Client: Which surface of the target does this antibody Fv cover?

Consultant: It covers a strand face rich in aromatic side chains, plus an adjoining polar loop, on a cold-shock protein from a candidate division WOR-3 bacterium. All structures and binding outcomes here come from computation, and none from measurement.

Client: The target sequence is: MQRGQVKWYDEQRGFGFIRAEVGDRDVFVYSEDIVDKGERVLKPGEWVKFEITEAAQGPRAVNVQRELASVKD

The starting design is: VH: QVQLVESGGGVVQPGRSLRLSCAASGFTFIDNLMHWVRQTTGKGLEWVAIINAEEGSKYYADSVKGRLTISRDNSKNTLYLQMNSLRVEDTALYYCAREPKRGTKTLLGMDIWGQGTMVTVSS VL: DIQMTQSPSTLSASVGDRVTITCRASQSVRNLLAWYQQKPGKAPNLLIYKASTLLSGVPSRFSGSGSGTEFTLTISSLQPDDFATYYCQQTLIPQTFGQGTRVEIK

The predicted pose of the binder on its target:
Amino acid sequence: MQRGQVKWYDEQRGFGFIRAEVGDRDVFVYSEDIVDKGERVLKPGEWVKFEITEAAQGPRAVNVQRELASVKD
Amino acid sequence: QVQLVESGGGVVQPGRSLRLSCAASGFTFIDNLMHWVRQTTGKGLEWVAIINAEEGSKYYADSVKGRLTISRDNSKNTLYLQMNSLRVEDTALYYCAREPKRGTKTLLGMDIWGQGTMVTVSS
Amino acid sequence: DIQMTQSPSTLSASVGDRVTITCRASQSVRNLLAWYQQKPGKAPNLLIYKASTLLSGVPSRFSGSGSGTEFTLTISSLQPDDFATYYCQQTLIPQTFGQGTRVEIK
Repeated sequence: MQRGQVKWYDEQRGFGFIRAEVGDRDVFVYSEDIVDKGERVLKPGEWVKFEITEAAQGPRAVNVQRELASVKD
Repeated sequence: QVQLVESGGGVVQPGRSLRLSCAASGFTFIDNLMHWVRQTTGKGLEWVAIINAEEGSKYYADSVKGRLTISRDNSKNTLYLQMNSLRVEDTALYYCAREPKRGTKTLLGMDIWGQGTMVTVSS
Repeated sequence: DIQMTQSPSTLSASVGDRVTITCRASQSVRNLLAWYQQKPGKAPNLLIYKASTLLSGVPSRFSGSGSGTEFTLTISSLQPDDFATYYCQQTLIPQTFGQGTRVEIK
């Protein structure tokens, strides 16, 4: 799992881009790959966790989840 | 009043490059997603690419990925298509078209099209 | 890519006829489906978006229906101005058009 920040998300079409924290690159995200319970919609600026797989359009984020708040010691 | 005008088409040999332009007038250019669509007698209408108001968000049809590049200059109200490594199958009439955007929602359709500019790739 | 298949490819009709054109998607496109009309030498004109919403200024004899994988464009009473080619388009990304349906005079 790696971290990234949602750069853009088109709710109507169900896809967007995440800026990966490592490598500082854009990765596609599709609504079908958002595994959070409830909404399959991301907001620009949200932090997410995901895995990268390679797809025809370039790197694709899978198993995308909204990041939980940090736990202190 | 509201119009899109394509230019830059022509006849070129395979492997060459062309740059198409689409001049917009009569509407607020930055309030629109912009598309390129091409048309041939054999394949009909084929969607090529989309760009939102920001140059960083672009998407391409698989048939043109890596060879064609969509871009826009919002200060000039102009959309571009850089066409590299052209193939005979890229021969088509190329349209630009707008998709109105209001906030986070878009029309989900292209309501204004240009007249098209012809690209012919032949030996 | 999502394949869009229109039927019929060509349709002969008379003024006053009810015309129905079908568009089938290879997988669900929800209601993200647009219909266009195109006359020779002209750019396509948007008629319907979101499967069933008429663009402002489009005559009410045009209607769209369907969702998921099956969609229909209906012209309730064909007029002389309606002889044209009609295309469906799924408006996800990447987008695809149907192959077109040419409506001809009988």

How are the residues labelled?

Consultant: Numbering is sequential along each chain. HC and LC mark the antibody's heavy and light chains, and residues without either belong to the target. The starting design is our first reference, and any mutant that beats the reference replaces it.

Client: What does LC L32A do, in CDR-L1?

Consultant: It ranks lower, so the reference stays. LC L32 rests against R13 in the target's loop, and the mutant has no reliable pose. Alanine is probably too short to support the arginine's long side chain.

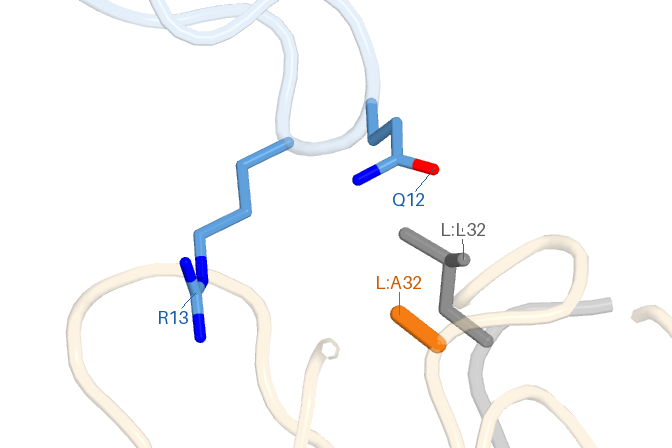
LC L32A near target Q12 and R13, with the old side chain gray, the new one orange and target residues blue. In every panel, a dashed line is a polar contact in that particular model; a bond that most other predictions lack is treated as absent in the text.

Client: And LC T91Y/I93Q, in CDR-L3?

Consultant: The prediction is about level, and neither substitution is kept. In the reference, LC T91 makes a backbone hydrogen bond with R13, and LC I93 lies against F15. The mutant's placement is uncertain, so contacts cannot explain why it tolerates a bulky ring and a polar amide.

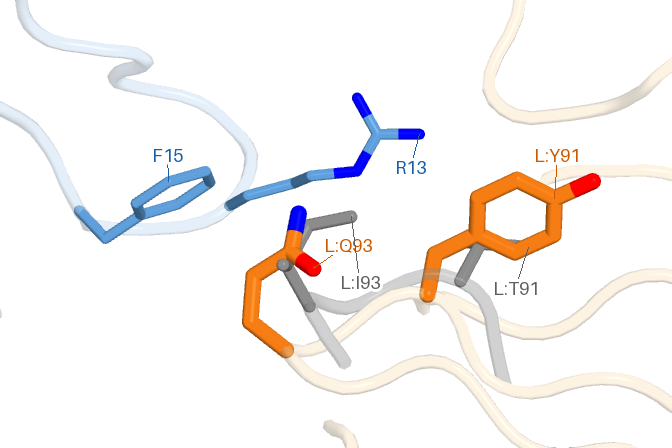
LC T91Y/I93Q laid onto the reference pose, with target R13 and F15.

Client: How does HC T106R fare, in CDR-H3?

Consultant: It comes out behind in the prediction. HC T106 hydrogen-bonds to R13 and makes a backbone hydrogen bond with Q12, while the mutant finds no dependable pose. A long, positive side chain plausibly fits badly beside the positive R13.

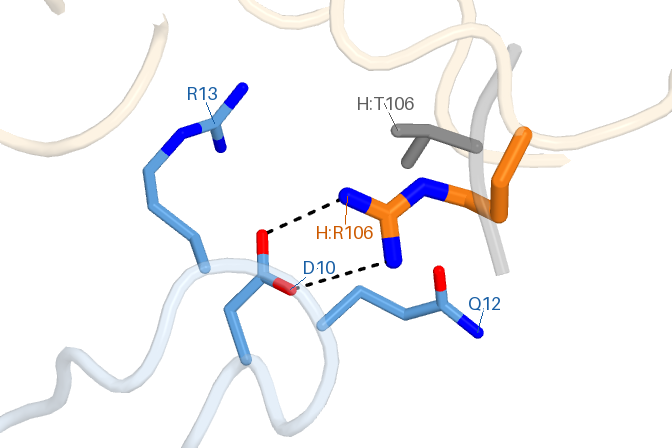
HC T106R with target D10, Q12 and R13.

Client: What about HC L108F, in the same loop?

Consultant: This substitution is computed to be unfavorable. The leucine nestles against Q12 and R13, and with phenylalanine the complex cannot be placed confidently. Both are hydrophobic, so the ring's size or shape is the likely trouble.

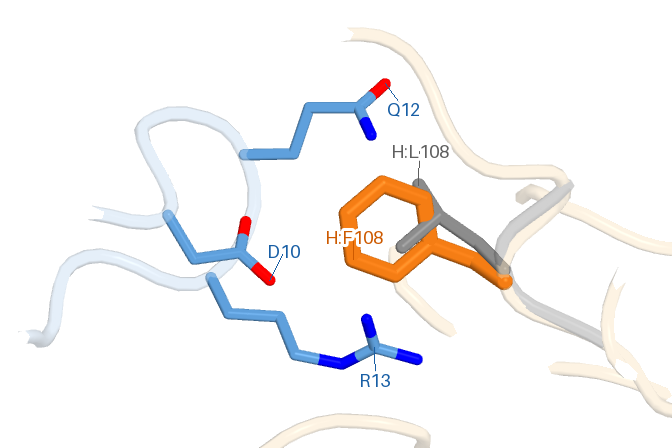
HC L108F overlaid on the reference pose, with target D10, Q12 and R13.

Client: What happens with HC E55T/Y59F, in CDR-H2?

Consultant: It ranks far higher and becomes the reference. HC E55 has no lasting target contact, whereas HC T55 lies against K7 and forms a backbone hydrogen bond with it. HC F59 keeps the tyrosine's packing on F15 and F28 and adds target Q57. Elsewhere, HC L33 meets W8, and HC T104 gains contact with Y9 and a backbone-to-backbone hydrogen bond with E11.

Shedding a charge and a hydroxyl may let the loop settle more easily on this aromatic face, but the credit belongs to the pair.

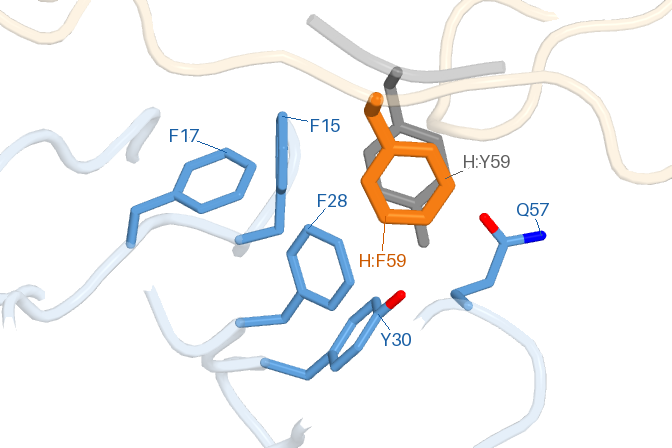
HC Y59F with target F15, F17, F28, Y30 and Q57.

Client: What is the result for HC K105R/T106E, in CDR-H3?

Consultant: It falls far behind in the prediction. In the reference, HC K105 lies along E11 and Q12 and forms a salt bridge with E11; the arginine holds no stable contact. HC E106 only grazes Q12, without the threonine's hydrogen bonds to Q12 and R13. HC T104 also lets go of Y9 and E11. Glutamate near the acidic D10 and E11 may unsettle the loop, though either substitution could be responsible.

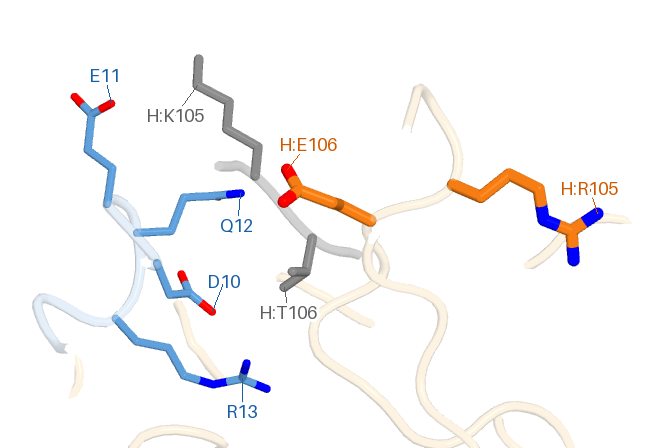
HC K105R/T106E with target D10, E11, Q12 and R13.

Client: And HC K105N/L108F?

Consultant: That pair ranks far lower, with no trustworthy pose. Asparagine lacks the charge for the lysine's salt bridge to E11, and phenylalanine replaces the leucine against Q12 and R13. HC L108F alone is unfavorable on the starting design, so the lysine's share of the loss is unclear.

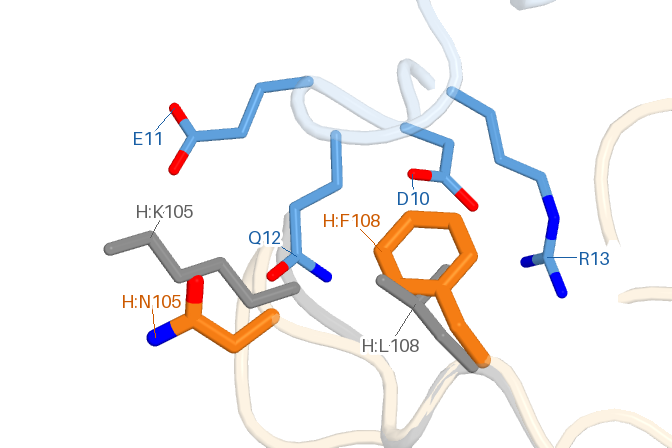
HC K105N/L108F superposed on the reference pose, with target D10, E11, Q12 and R13.

Client: How does HC T55N/F59L compare, in CDR-H2?

Consultant: It is computed to be strongly unfavorable. HC N55 hydrogen-bonds to the backbone of K7 but lacks the threonine's packing there. HC L59 touches W8, F15, F17 and F28, yet loses target Q57, as does HC K65. HC T104 gives up Y9 and its hydrogen bond with E11. Touching more aromatic residues is evidently not enough. A flat ring may seat the antibody better, although the two substitutions cannot be separated.

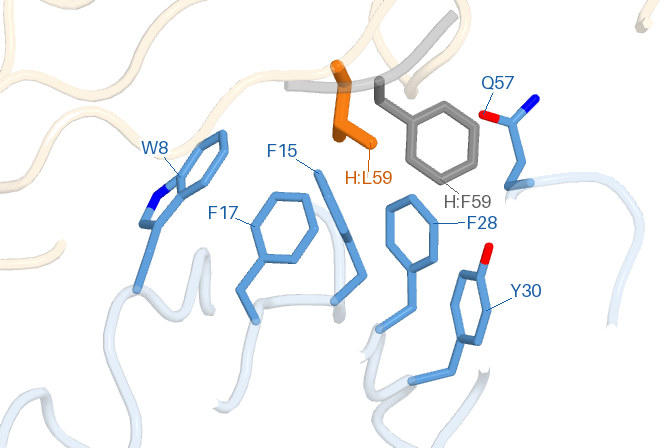
HC F59L with target W8, F15, F17, F28, Y30 and Q57.

Client: What does LC I93M do, in CDR-L3?

Consultant: It comes out ahead in the prediction and is carried forward. Methionine keeps the isoleucine's contacts with R13 and F15, and a backbone hydrogen bond with Y30 appears. HC T106 gains a hydrogen bond to D10, while HC T104 loses Y9 and HC K105 loses its salt bridge with E11. The flexible, unbranched side chain may allow a better fit between the target's loop and strands.

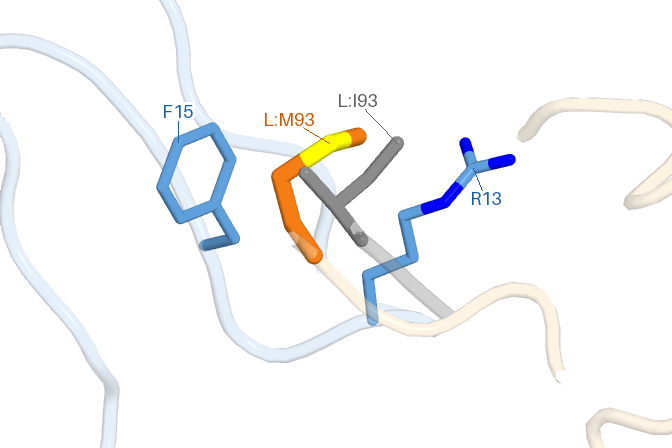
LC I93M with target R13 and F15.

Client: What about LC R30S, in CDR-L1?

Consultant: The mutant ranks far lower. LC R30 hydrogen-bonds to the backbone of Q12 and R13, whereas the serine lies against F17 in a different binding pose. The arginine's reach and hydrogen-bond donors probably help fix the antibody's orientation.

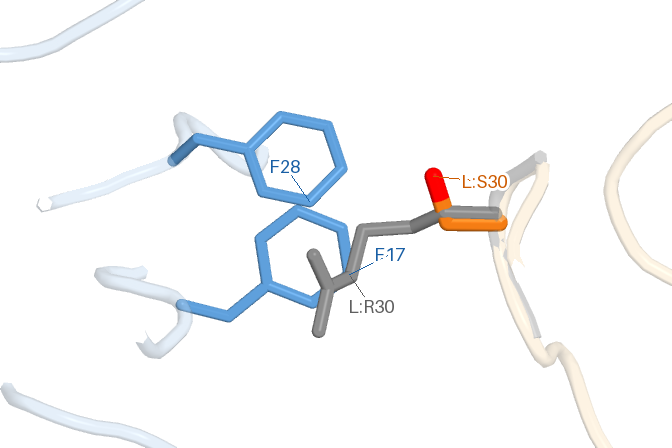
LC R30S with target F17 and F28, the reference binder laid onto the mutant's pose.

Client: And HC S57Q, in CDR-H2?

Consultant: This one is computed to be favorable, making it the new reference. Like the serine, the glutamine sits against W8 and F17, but it also reaches D26 and hydrogen-bonds to it. HC K65 gains a hydrogen bond to the backbone of target Q57, while HC T55 loses its contacts with K7. A longer polar side chain seems to suit a spot where aromatic rings border an acidic residue.

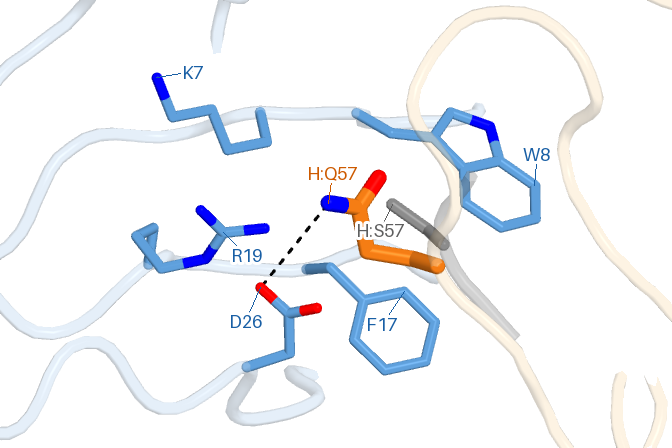
HC S57Q with target K7, W8, F17, R19 and D26.

Client: How does HC L108R with LC L92E fare, across both CDR3 loops?

Consultant: It lands far behind in the prediction and is not kept. HC L108 rests on Q12 and R13, and LC L92 just brushes R13. Glutamate could in principle pair with R13, but no convincing pose emerges. Placing charges where leucines flank this loop may be costly, though neither substitution is isolated here.

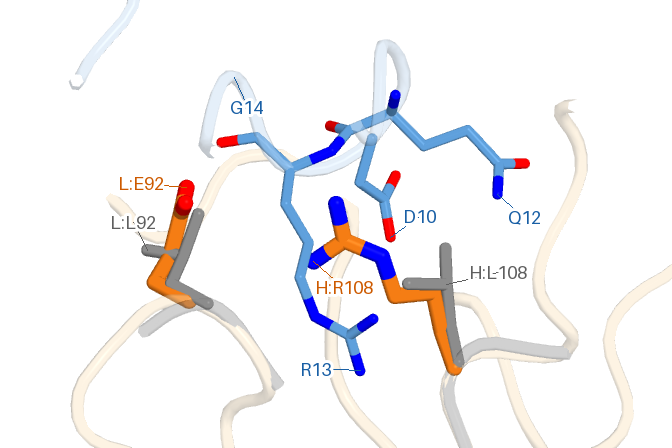
HC L108R and LC L92E laid onto the reference pose, with target D10, Q12, R13 and G14.

Client: What happens with LC P94Q, in CDR-L3?

Consultant: It is computed to be highly unfavorable. The proline only skims Y30 and target Q57; the glutamine makes no persistent contact, and the pose changes. Such light contacts hardly explain the loss, so proline's rigidity may be holding CDR-L3 in shape.

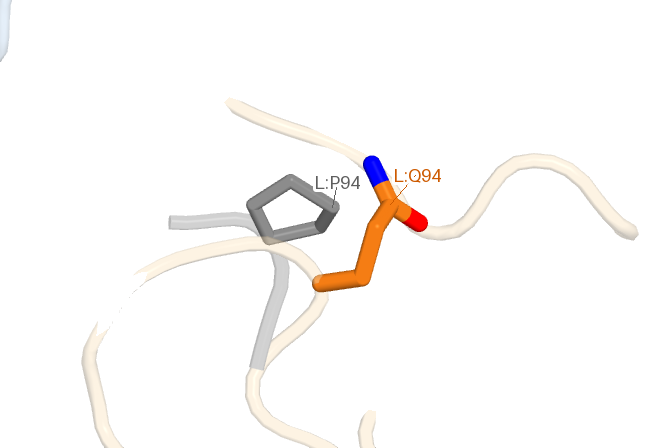
LC P94Q, with the reference binder laid onto the mutant's pose and no target residue near enough to draw.

Client: And HC L108P, in CDR-H3?

Consultant: It ranks about the same, so leucine stays. Proline lies against Q12 and R13 as leucine does. LC L92 gains a backbone hydrogen bond with R13, while HC T106 loses its hydrogen bond to that residue. A compact, nonpolar side chain appears sufficient here.

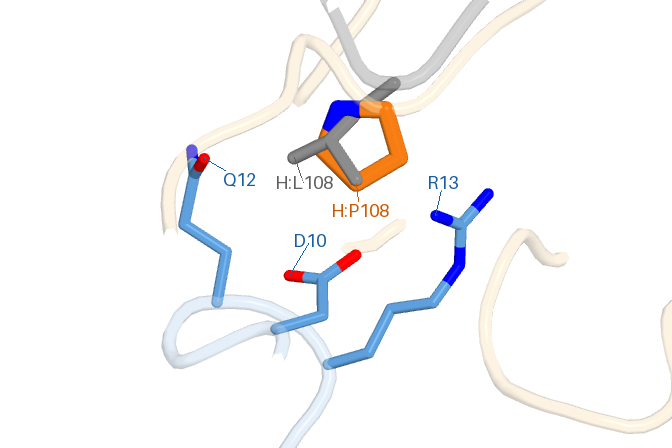
HC L108P with target D10, Q12 and R13.

Client: What about HC L108E?

Consultant: Glutamate ranks far lower. The leucine's packing on Q12 and R13 gives way to an uncertain pose, despite the opposite charge on R13. Taken with the other mutants here, this suggests a snug spot that suits modest nonpolar side chains better than a charge or an aromatic ring.

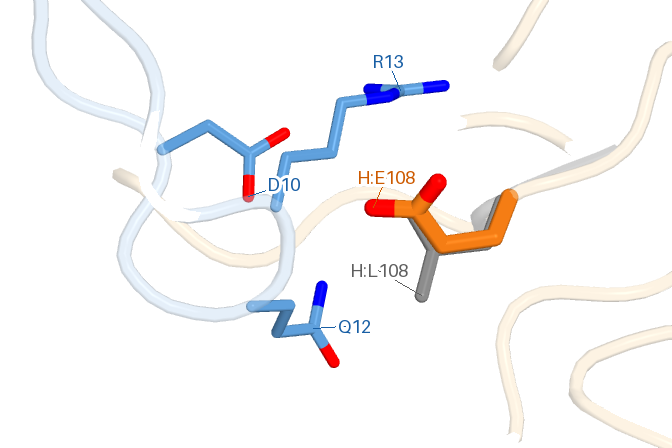
HC L108E overlaid on the reference pose, with target D10, Q12 and R13.

Client: How does HC N52D do, in CDR-H2?

Consultant: It comes out far behind in the prediction. HC N52 lies against W8, and the mutant cannot be positioned reliably. Aspartate is nearly the same size, so the likely cause is a negative charge against the tryptophan, or the loss of the amide's hydrogen-bond donor.

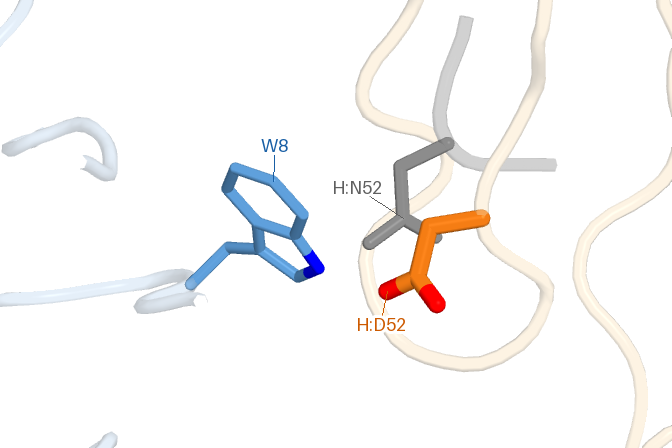
HC N52D with target W8.

Client: Which design is best overall?

Consultant: The one carrying HC E55T/S57Q/Y59F and LC I93M. It ranks far higher than the start, and its predicted interface is confident. Its sequence is: VH: QVQLVESGGGVVQPGRSLRLSCAASGFTFIDNLMHWVRQTTGKGLEWVAIINAETGQKFYADSVKGRLTISRDNSKNTLYLQMNSLRVEDTALYYCAREPKRGTKTLLGMDIWGQGTMVTVSS VL: DIQMTQSPSTLSASVGDRVTITCRASQSVRNLLAWYQQKPGKAPNLLIYKASTLLSGVPSRFSGSGSGTEFTLTISSLQPDDFATYYCQQTLMPQTFGQGTRVEIK

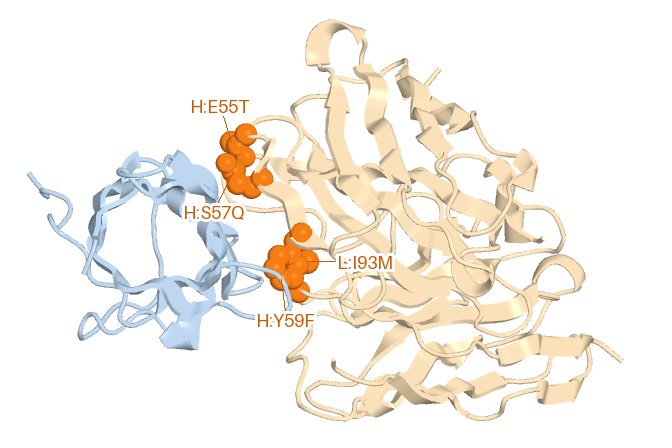
The final complex, with the target pale blue, the binder pale orange and side chains that differ from the start as orange spheres.

Client: So what does this target want from a binder?

Consultant: The predictions favor holding both the Q12–R13 loop and the aromatic face. Around the loop, they favor a salt bridge from HC E99 to R13, a small hydrogen-bonding threonine at HC 106, and arginine at LC 30 to reach the target's backbone. Nonpolar support comes from leucine at LC 32 and leucine or proline at HC 108.

On the face, they favor HC L33 and a neutral HC N52 against W8, and a flexible methionine at LC 93 against F15. HC F59, introduced together with HC T55, covers F15, F17 and F28, while the long polar HC Q57 extends to D26.

The predictions argue against charges at HC 52, 106 or 108, an aromatic ring at HC 108, shortening LC R30 or LC L32, and trading LC P94 for glutamine, even though that proline scarcely meets the target.